Interviewer: The target is an Orc1-like AAA ATPase domain-containing protein from Actinomycetes, possibly just one domain of it.

Target sequence: MGKSRLVQEFCDRSGVPYVVFQATRGRNAVAERADFAAALAQSPLSGADLVAGLQAADWNQALRSLAVAVPDDAPSTAVIDEVPWLVEQDGEFEGALQTVWDRHLSAKPVLLLLVGSDMSVMEALGPMAVRSSAGPRR

Starting minibinder, 72 residues: MKLDFDGNILIINDDTIYVYFNDGGDRAIKKITDELSDEELLKILEKFLKRFLKRFLERKKKKKAKKRFLKN

Where does the binder sit?

Designer: Its first strand pairs with the target strand around Leu112 and Leu114, while its helix covers target Leu6, Phe10, Pro75 and Pro109. All structures and binding effects here are computed, not measured. Each variant is compared with the baseline, the best design up to that point, and only improvements carry forward.

Interviewer: Binder Glu39 forms a salt bridge with target Arg13, and binder Leu49 touches target Phe10 and Ser14. Gain, loss or no change from p.Glu39Arg/p.Leu49His?

Designer: No real change is predicted. His49 adds target Val16 and Leu111 to its contacts. Arg39 loses the bridge, but binder Glu46 takes it over, which may compensate.

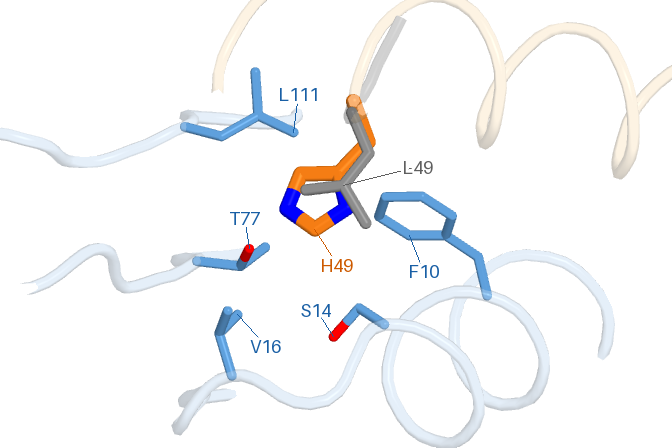
Position 49 with p.Leu49His (old side chain gray, new orange) near target Phe10, Ser14, Val16 and Leu111 (blue). Here and below, any dashes link polar atoms that lie close in one sampled model; the text goes by what most predictions agree on, which may be fewer bonds.

Interviewer: Binder Ile9 rests against target Trp101, Leu112 and Leu114, and binder Arg27 grazes target Pro127. How does p.Ile9Leu/p.Arg27Val change affinity?

Designer: The prediction leaves it about the same. Leu9 keeps those partners, plausibly because it matches isoleucine in size and hydrophobicity. Val27 meets target Val130.

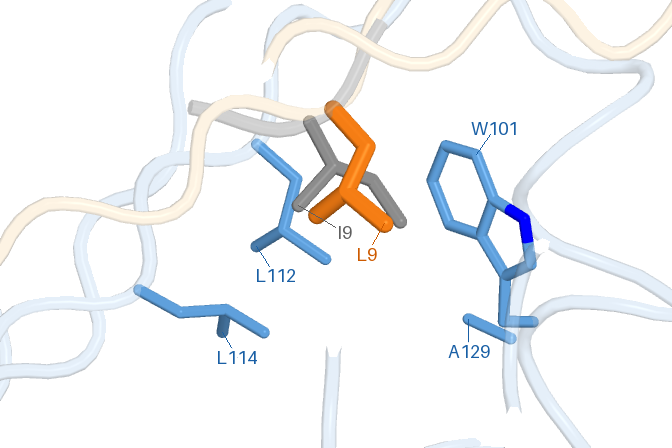
The p.Ile9Leu mutation beside target Trp101, Leu112 and Leu114.

Interviewer: Binder Ile11 contacts target Leu114, Met122 and Leu125, while binder Asn13 and Arg59 only brush the target. Does p.Ile11Glu/p.Asn13Glu/p.Arg59Lys hurt binding?

Designer: Yes, predicted binding falls, and no reliable pose emerges. A charge among the hydrophobic neighbours of position 11 could be costly, though the mutations are not separated.

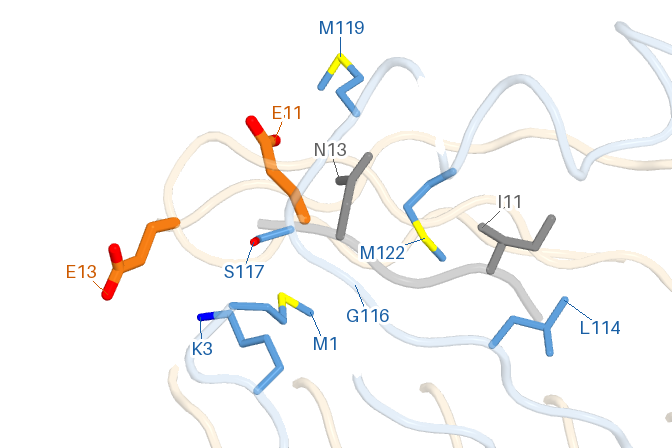
The p.Ile11Glu/p.Asn13Glu mutations overlaid on the baseline pose, near target Lys3, Leu114 and Met122.

Interviewer: Does p.Glu39Asp, shortening the partner of target Arg13, strengthen or weaken the complex?

Designer: Neither, as modelled. Asp39 loses the bridge and binder Glu46 again supplies one, so Glu39 seems replaceable.

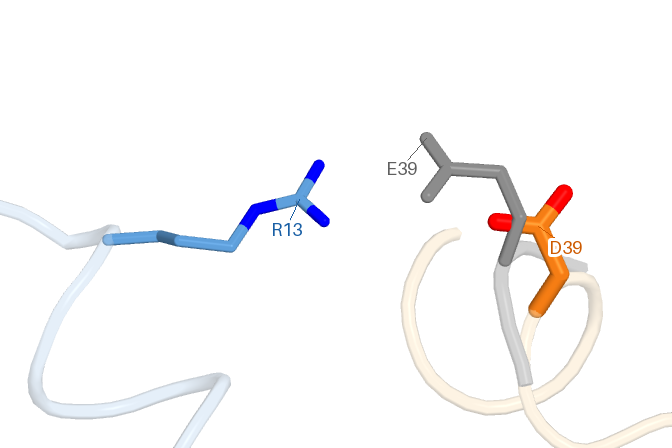
The p.Glu39Asp mutation with target Arg13.

Interviewer: Binder Ile32 lies in a loop without lasting target contact. Gain, loss or no change from p.Ile32Pro?

Designer: Essentially no predicted change. Pro32 also stays off the target, and the loop apparently tolerates its rigidity.

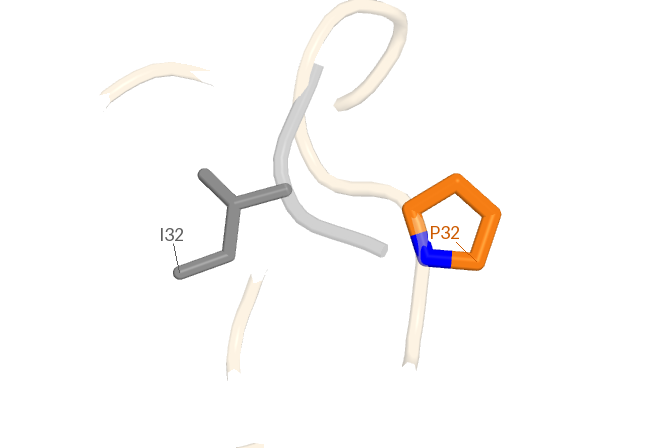
The p.Ile32Pro mutation, with the old binder overlaid on the new pose.

Interviewer: On the binder helix, Leu45 touches target Leu6 and Phe10, and Phe52 touches target Pro75, Pro109, Val110 and Leu111. What does p.Leu45Val/p.Phe52Leu do to affinity?

Designer: It is predicted to lower it greatly, leaving the binder's placement uncertain. Both side chains shrink, so either may underfill its hydrophobic patch.

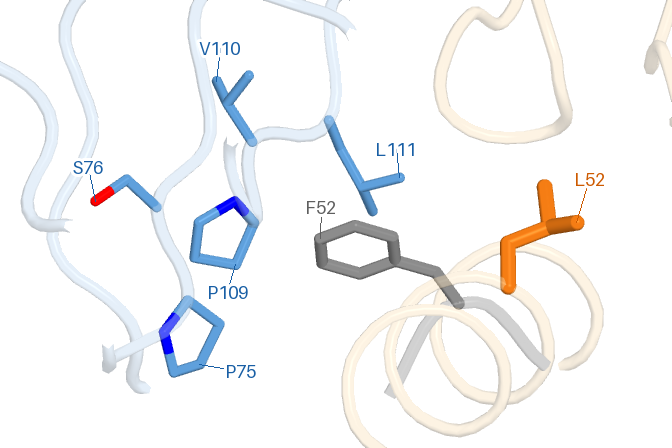
The p.Phe52Leu mutation near target Pro75, Pro109, Val110 and Leu111.

Interviewer: Binder Ile9 lies against target Trp101, and binder Leu49 against target Phe10. Does p.Ile9Tyr/p.Leu49Tyr hurt binding?

Designer: Yes, severely in the prediction, with no dependable pose. Tyrosine's large, polar-tipped ring may fit poorly at either site.

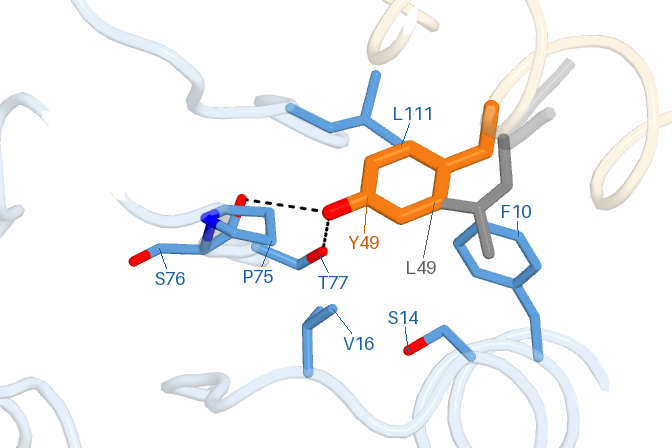
The p.Leu49Tyr mutation near target Phe10, Ser14, Val16 and Leu111.

Interviewer: The binder's Ile9 and Ile11 both touch target Leu114. Does p.Ile9Val/p.Ile11Val strengthen or weaken the complex?

Designer: It is expected to do neither. Val9 keeps its partners, and Val11 holds target Leu114 and Met122. Target Leu125 passes from position 11 to binder Leu3, perhaps offsetting the trimming.

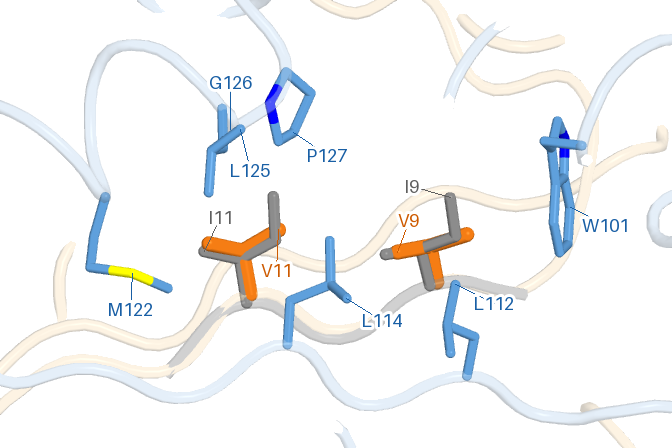
The p.Ile9Val/p.Ile11Val mutations near target Trp101, Leu114, Met122 and Leu125.

Interviewer: Binder Asn13 skims the target around Met119 and Met122, as binder Arg59 does around target Pro109. Gain, loss or no change from p.Asn13Ser/p.Arg59Lys?

Designer: No appreciable change is computed. Ser13 still touches lightly and Lys59 has no persistent contact, suggesting that neither original side chain contributes much.

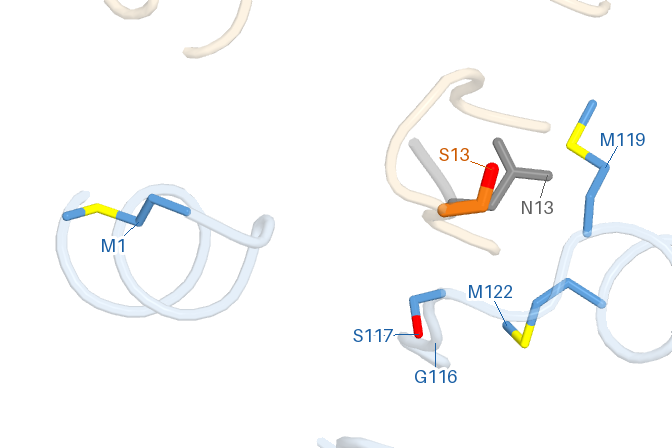
The p.Asn13Ser mutation near target Gly116, Met119 and Met122.

Interviewer: Binder Arg27 grazes target Pro127, while binder Leu45 and Leu49 share target Phe10. How does p.Arg27Pro/p.Leu45Gln/p.Leu49Ile change affinity?

Designer: Predicted affinity drops sharply, and the binder cannot be placed reliably. Polar Gln45 facing a hydrophobic surface is a plausible cause, but the other mutations may contribute.

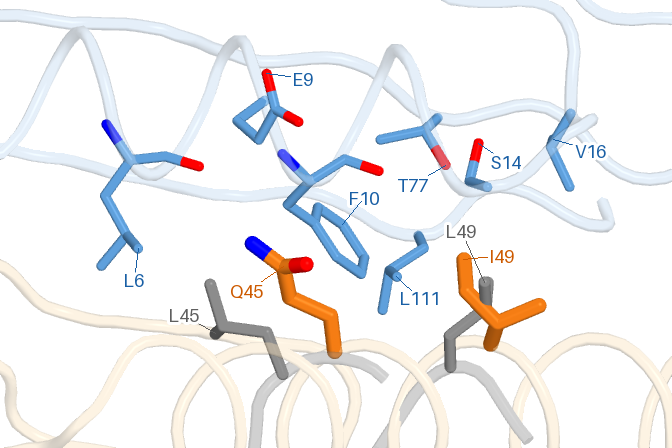
The p.Leu45Gln/p.Leu49Ile mutations overlaid on the baseline pose, near target Leu6, Phe10 and Ser14.

Interviewer: Tyr18, on the binder's second strand, leans on target Glu123 and hydrogen-bonds to it. Does p.Tyr18Arg hurt binding?

Designer: No, it is predicted to help, and this becomes the baseline. Arg18 lies against Glu123, where a positive charge may suit the acid, although no salt bridge appears between them. Binder Asp14 gains a bridge to target Lys3 and a hydrogen bond to target Ser117, while binder Ile11 loses target Leu114.

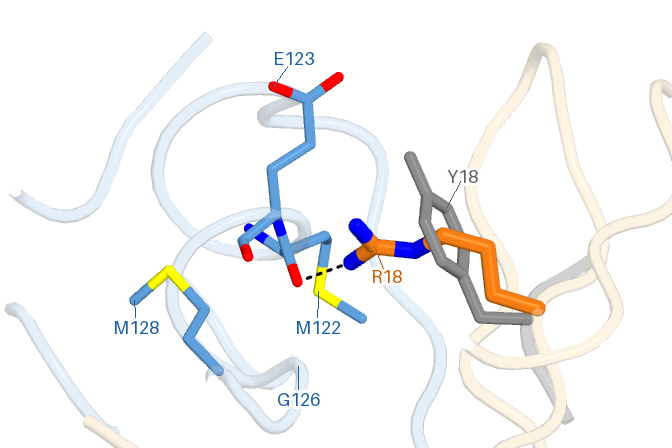
The p.Tyr18Arg mutation near target Met122 and Glu123.

Interviewer: Binder Ile9 still touches target Trp101, Leu112 and Leu114, and binder Leu45 covers target Leu6 and Phe10. Does p.Ile9Phe/p.Leu45Phe strengthen or weaken the complex?

Designer: It greatly weakens the modelled complex. Phe45 keeps its partners, but Phe9 retains only Leu112. Together with the tyrosine variant, this suggests that rings fit position 9 poorly, though neither variant isolates that effect.

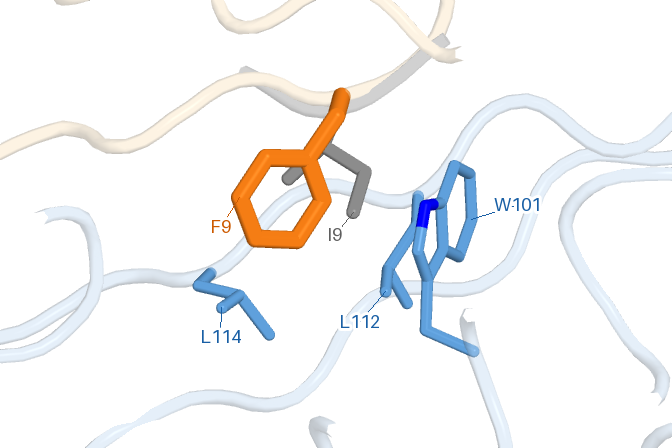
The p.Ile9Phe mutation beside target Trp101, Leu112 and Leu114.

Interviewer: Binder Lys2 touches target Pro127 and Met128. Binder Ile12 contacts target Leu113 and Val115, with backbone hydrogen bonds to target Leu114 and Gly116. Gain, loss or no change from p.Lys2Gln/p.Ile12Ala?

Designer: A large predicted loss. Ala12 keeps the backbone bonds but loses the side-chain contacts, Gln2 disengages, and the pose shifts. Strand pairing may need hydrophobic bulk to support it, although either mutation could be responsible.

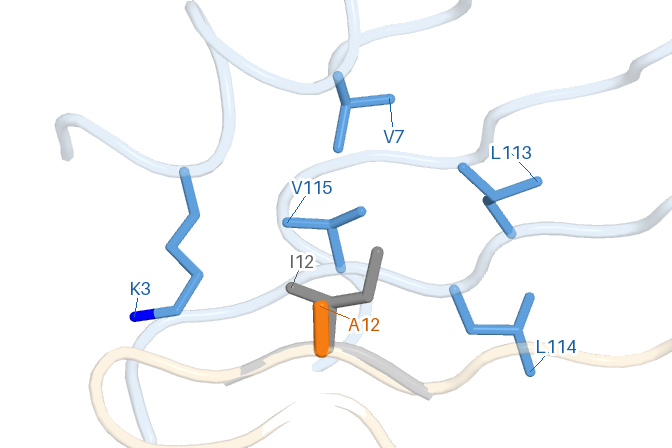
The p.Ile12Ala mutation near target Leu113, Leu114 and Val115.

Interviewer: Binder Asn8 touches target Trp101 and bonds through its backbone to target Leu112. Binder Ile9 touches both, plus target Leu114. How does p.Asn8Ile/p.Ile9Met change affinity?

Designer: It raises predicted affinity, and both mutations join the baseline. Ile8 meets target Leu111 and adds a backbone bond to target Val110. Flexible Met9 spans target Trp101, Leu114, Gly126 and Pro127, and binder Asp6 gains a backbone bond to target Ser106. Isoleucine favors strands and may extend the pairing, but the credit belongs to the pair.

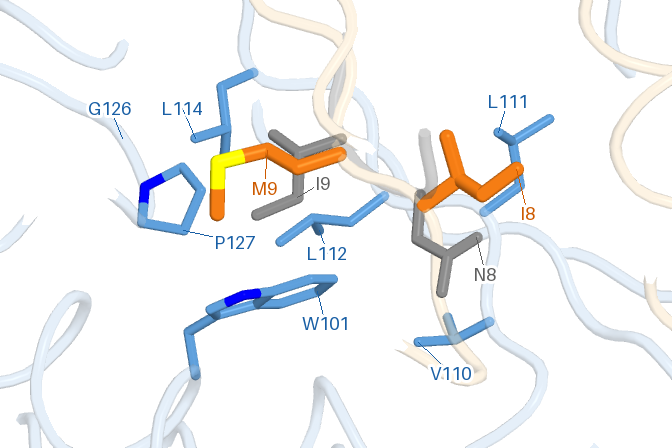
The p.Asn8Ile/p.Ile9Met mutations near target Trp101, Val110, Leu111 and Pro127.

Interviewer: Leu36, in a binder loop, has no stable target contact. Does p.Leu36Pro hurt binding?

Designer: Yes, computed binding suffers. Pro36 makes no stable contact either, but binder Phe5 loses target Trp101 and Pro127. The local contacts do not explain this.

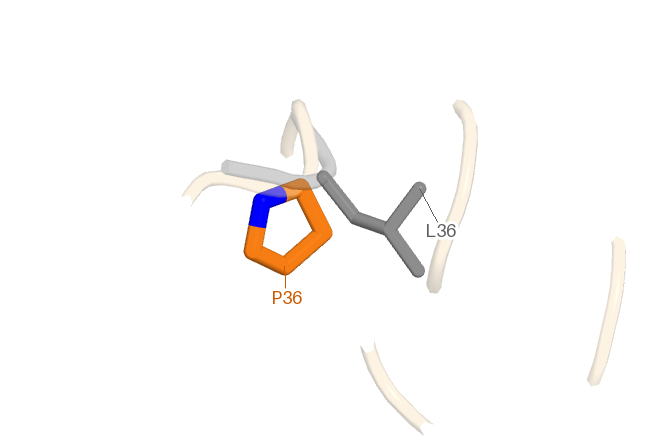
The p.Leu36Pro mutation, with no target residue close enough to draw.

Interviewer: Binder Ile11 now sits against target Met122 and Leu125, and binder Leu45 against target Leu6 and Phe10. Does p.Ile11Glu/p.Leu45Ile strengthen or weaken the complex?

Designer: The predicted complex is much weaker. The binder shifts, with Glu11 meeting target Met119, Ser120 and the Val121 backbone, while Ile45 keeps only Phe10. Glutamate may be avoiding the hydrophobic patch, and the altered shape at 45 could also matter.

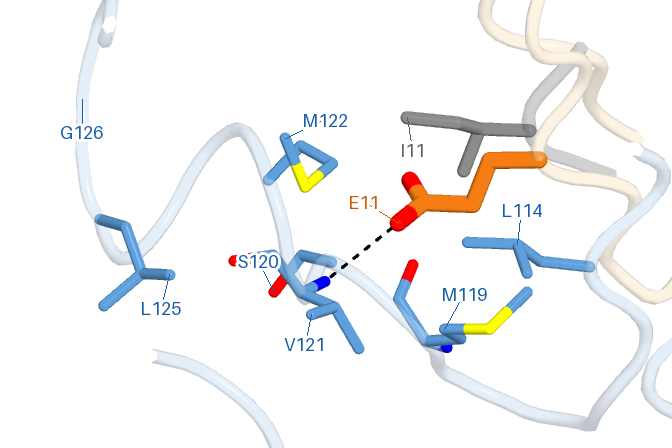
The p.Ile11Glu mutation near target Met119, Ser120, Val121, Met122 and Leu125.

Interviewer: Binder Phe56 covers target Asp73, Ala74, Pro75 and Pro109. Gain, loss or no change from p.Phe56Tyr?

Designer: No clear change is predicted. Tyr56 hydrogen-bonds to the Asp73 backbone and keeps the other partners. The bond may merely repay the cost of taking the hydroxyl out of water.

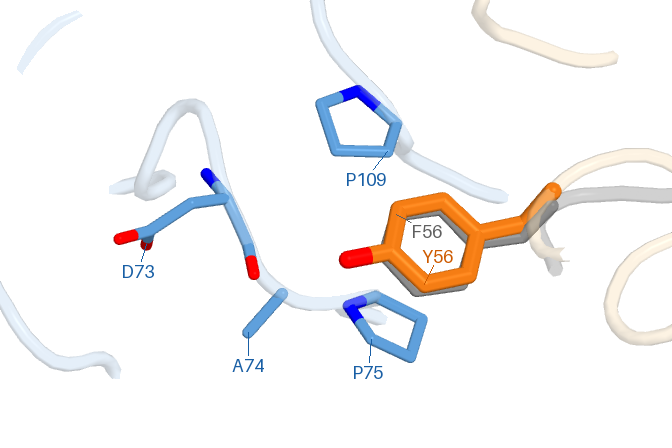
The p.Phe56Tyr mutation beside target Asp73, Ala74, Pro75 and Pro109.

Interviewer: Binder Tyr20 rests on target Pro127, while binder Arg27 and Lys62 lack lasting contacts. What does p.Tyr20Phe/p.Arg27Pro/p.Lys62Leu do to affinity?

Designer: It is expected to raise it, and all three enter the baseline. Phe20 keeps Pro127, and Pro27 and Leu62 stay off the target, so the contacts offer little explanation. Proline might steady the binder's loop.

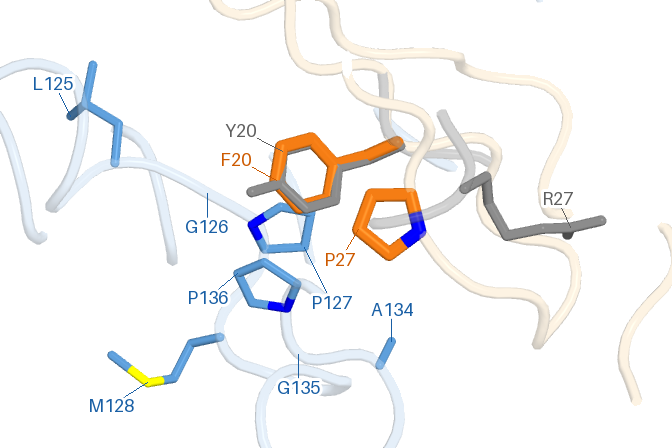
The p.Tyr20Phe/p.Arg27Pro mutations with target Gly126, Pro127 and Ala134.

Interviewer: Binder Asn13 now rests against target Met122. Does p.Asn13Glu hurt binding?

Designer: Yes, the predicted loss is large. Glu13 makes hydrogen bonds with target Lys3 and Met119, but sits near target Asp118, and binder Asp15 loses Met119. Charge repulsion is a likely reason, consistent with neutral serine being tolerated earlier.

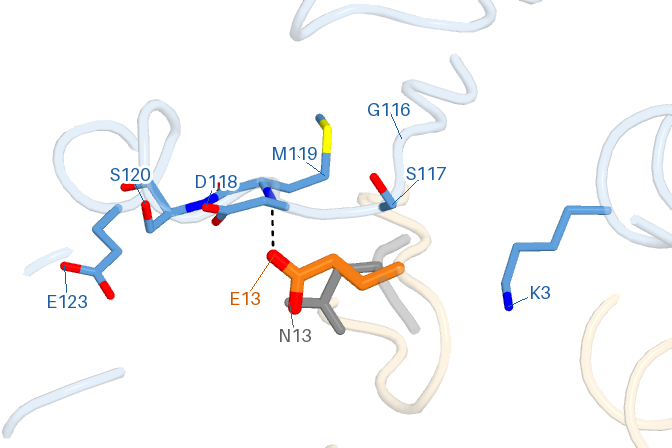
The p.Asn13Glu mutation near target Lys3, Asp118 and Met119.

Interviewer: Which design comes out best overall?

Designer: The one carrying p.Asn8Ile/p.Ile9Met/p.Tyr18Arg/p.Tyr20Phe/p.Arg27Pro/p.Lys62Leu. It is predicted to bind far better than the start, with a confidently modelled interface.

Final sequence: MKLDFDGIMLIINDDTIRVFFNDGGDPAIKKITDELSDEELLKILEKFLKRFLKRFLERKKLKKAKKRFLKN

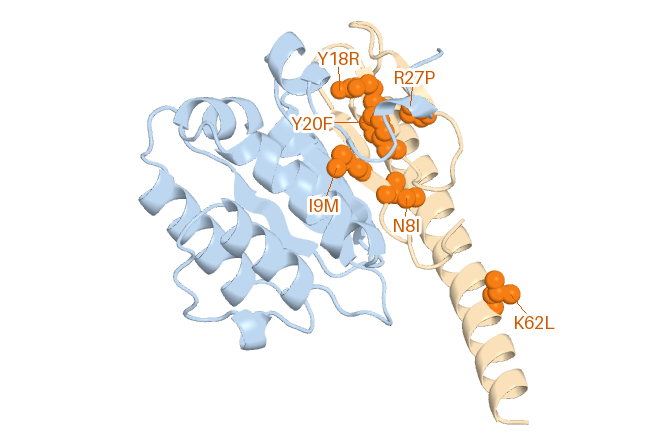
The whole final complex, with the target pale blue, the binder pale orange and side chains that differ from the start as orange spheres.

Interviewer: What does this target want from a binder?

Designer: The predictions favor a hydrophobic strand, binder residues 8 to 12, paired with the target backbone from Val110 to Gly116. They favor Ile8 together with Met9, an aliphatic side chain at 11, and Leu10 and Ile12 against target Leu113. Nearby, binder Asp14 complements target Lys3, binder Arg18 suits target Glu123, and a ring at binder position 20 covers target Pro127.

On the binder helix, they favor keeping Leu41, Leu42, Leu45 and Leu49 over the target's Leu6 and Phe10 patch, rings at 52 and 56 over target Pro75 and Pro109, and an acid within reach of target Arg13.

They argue most directly against glutamate at binder position 13 and proline at 36. Rings at 9, glutamate at 11, alanine at 12, leucine at 52 and replacements for Leu45 also look unfavorable, though that evidence comes only from combined mutations.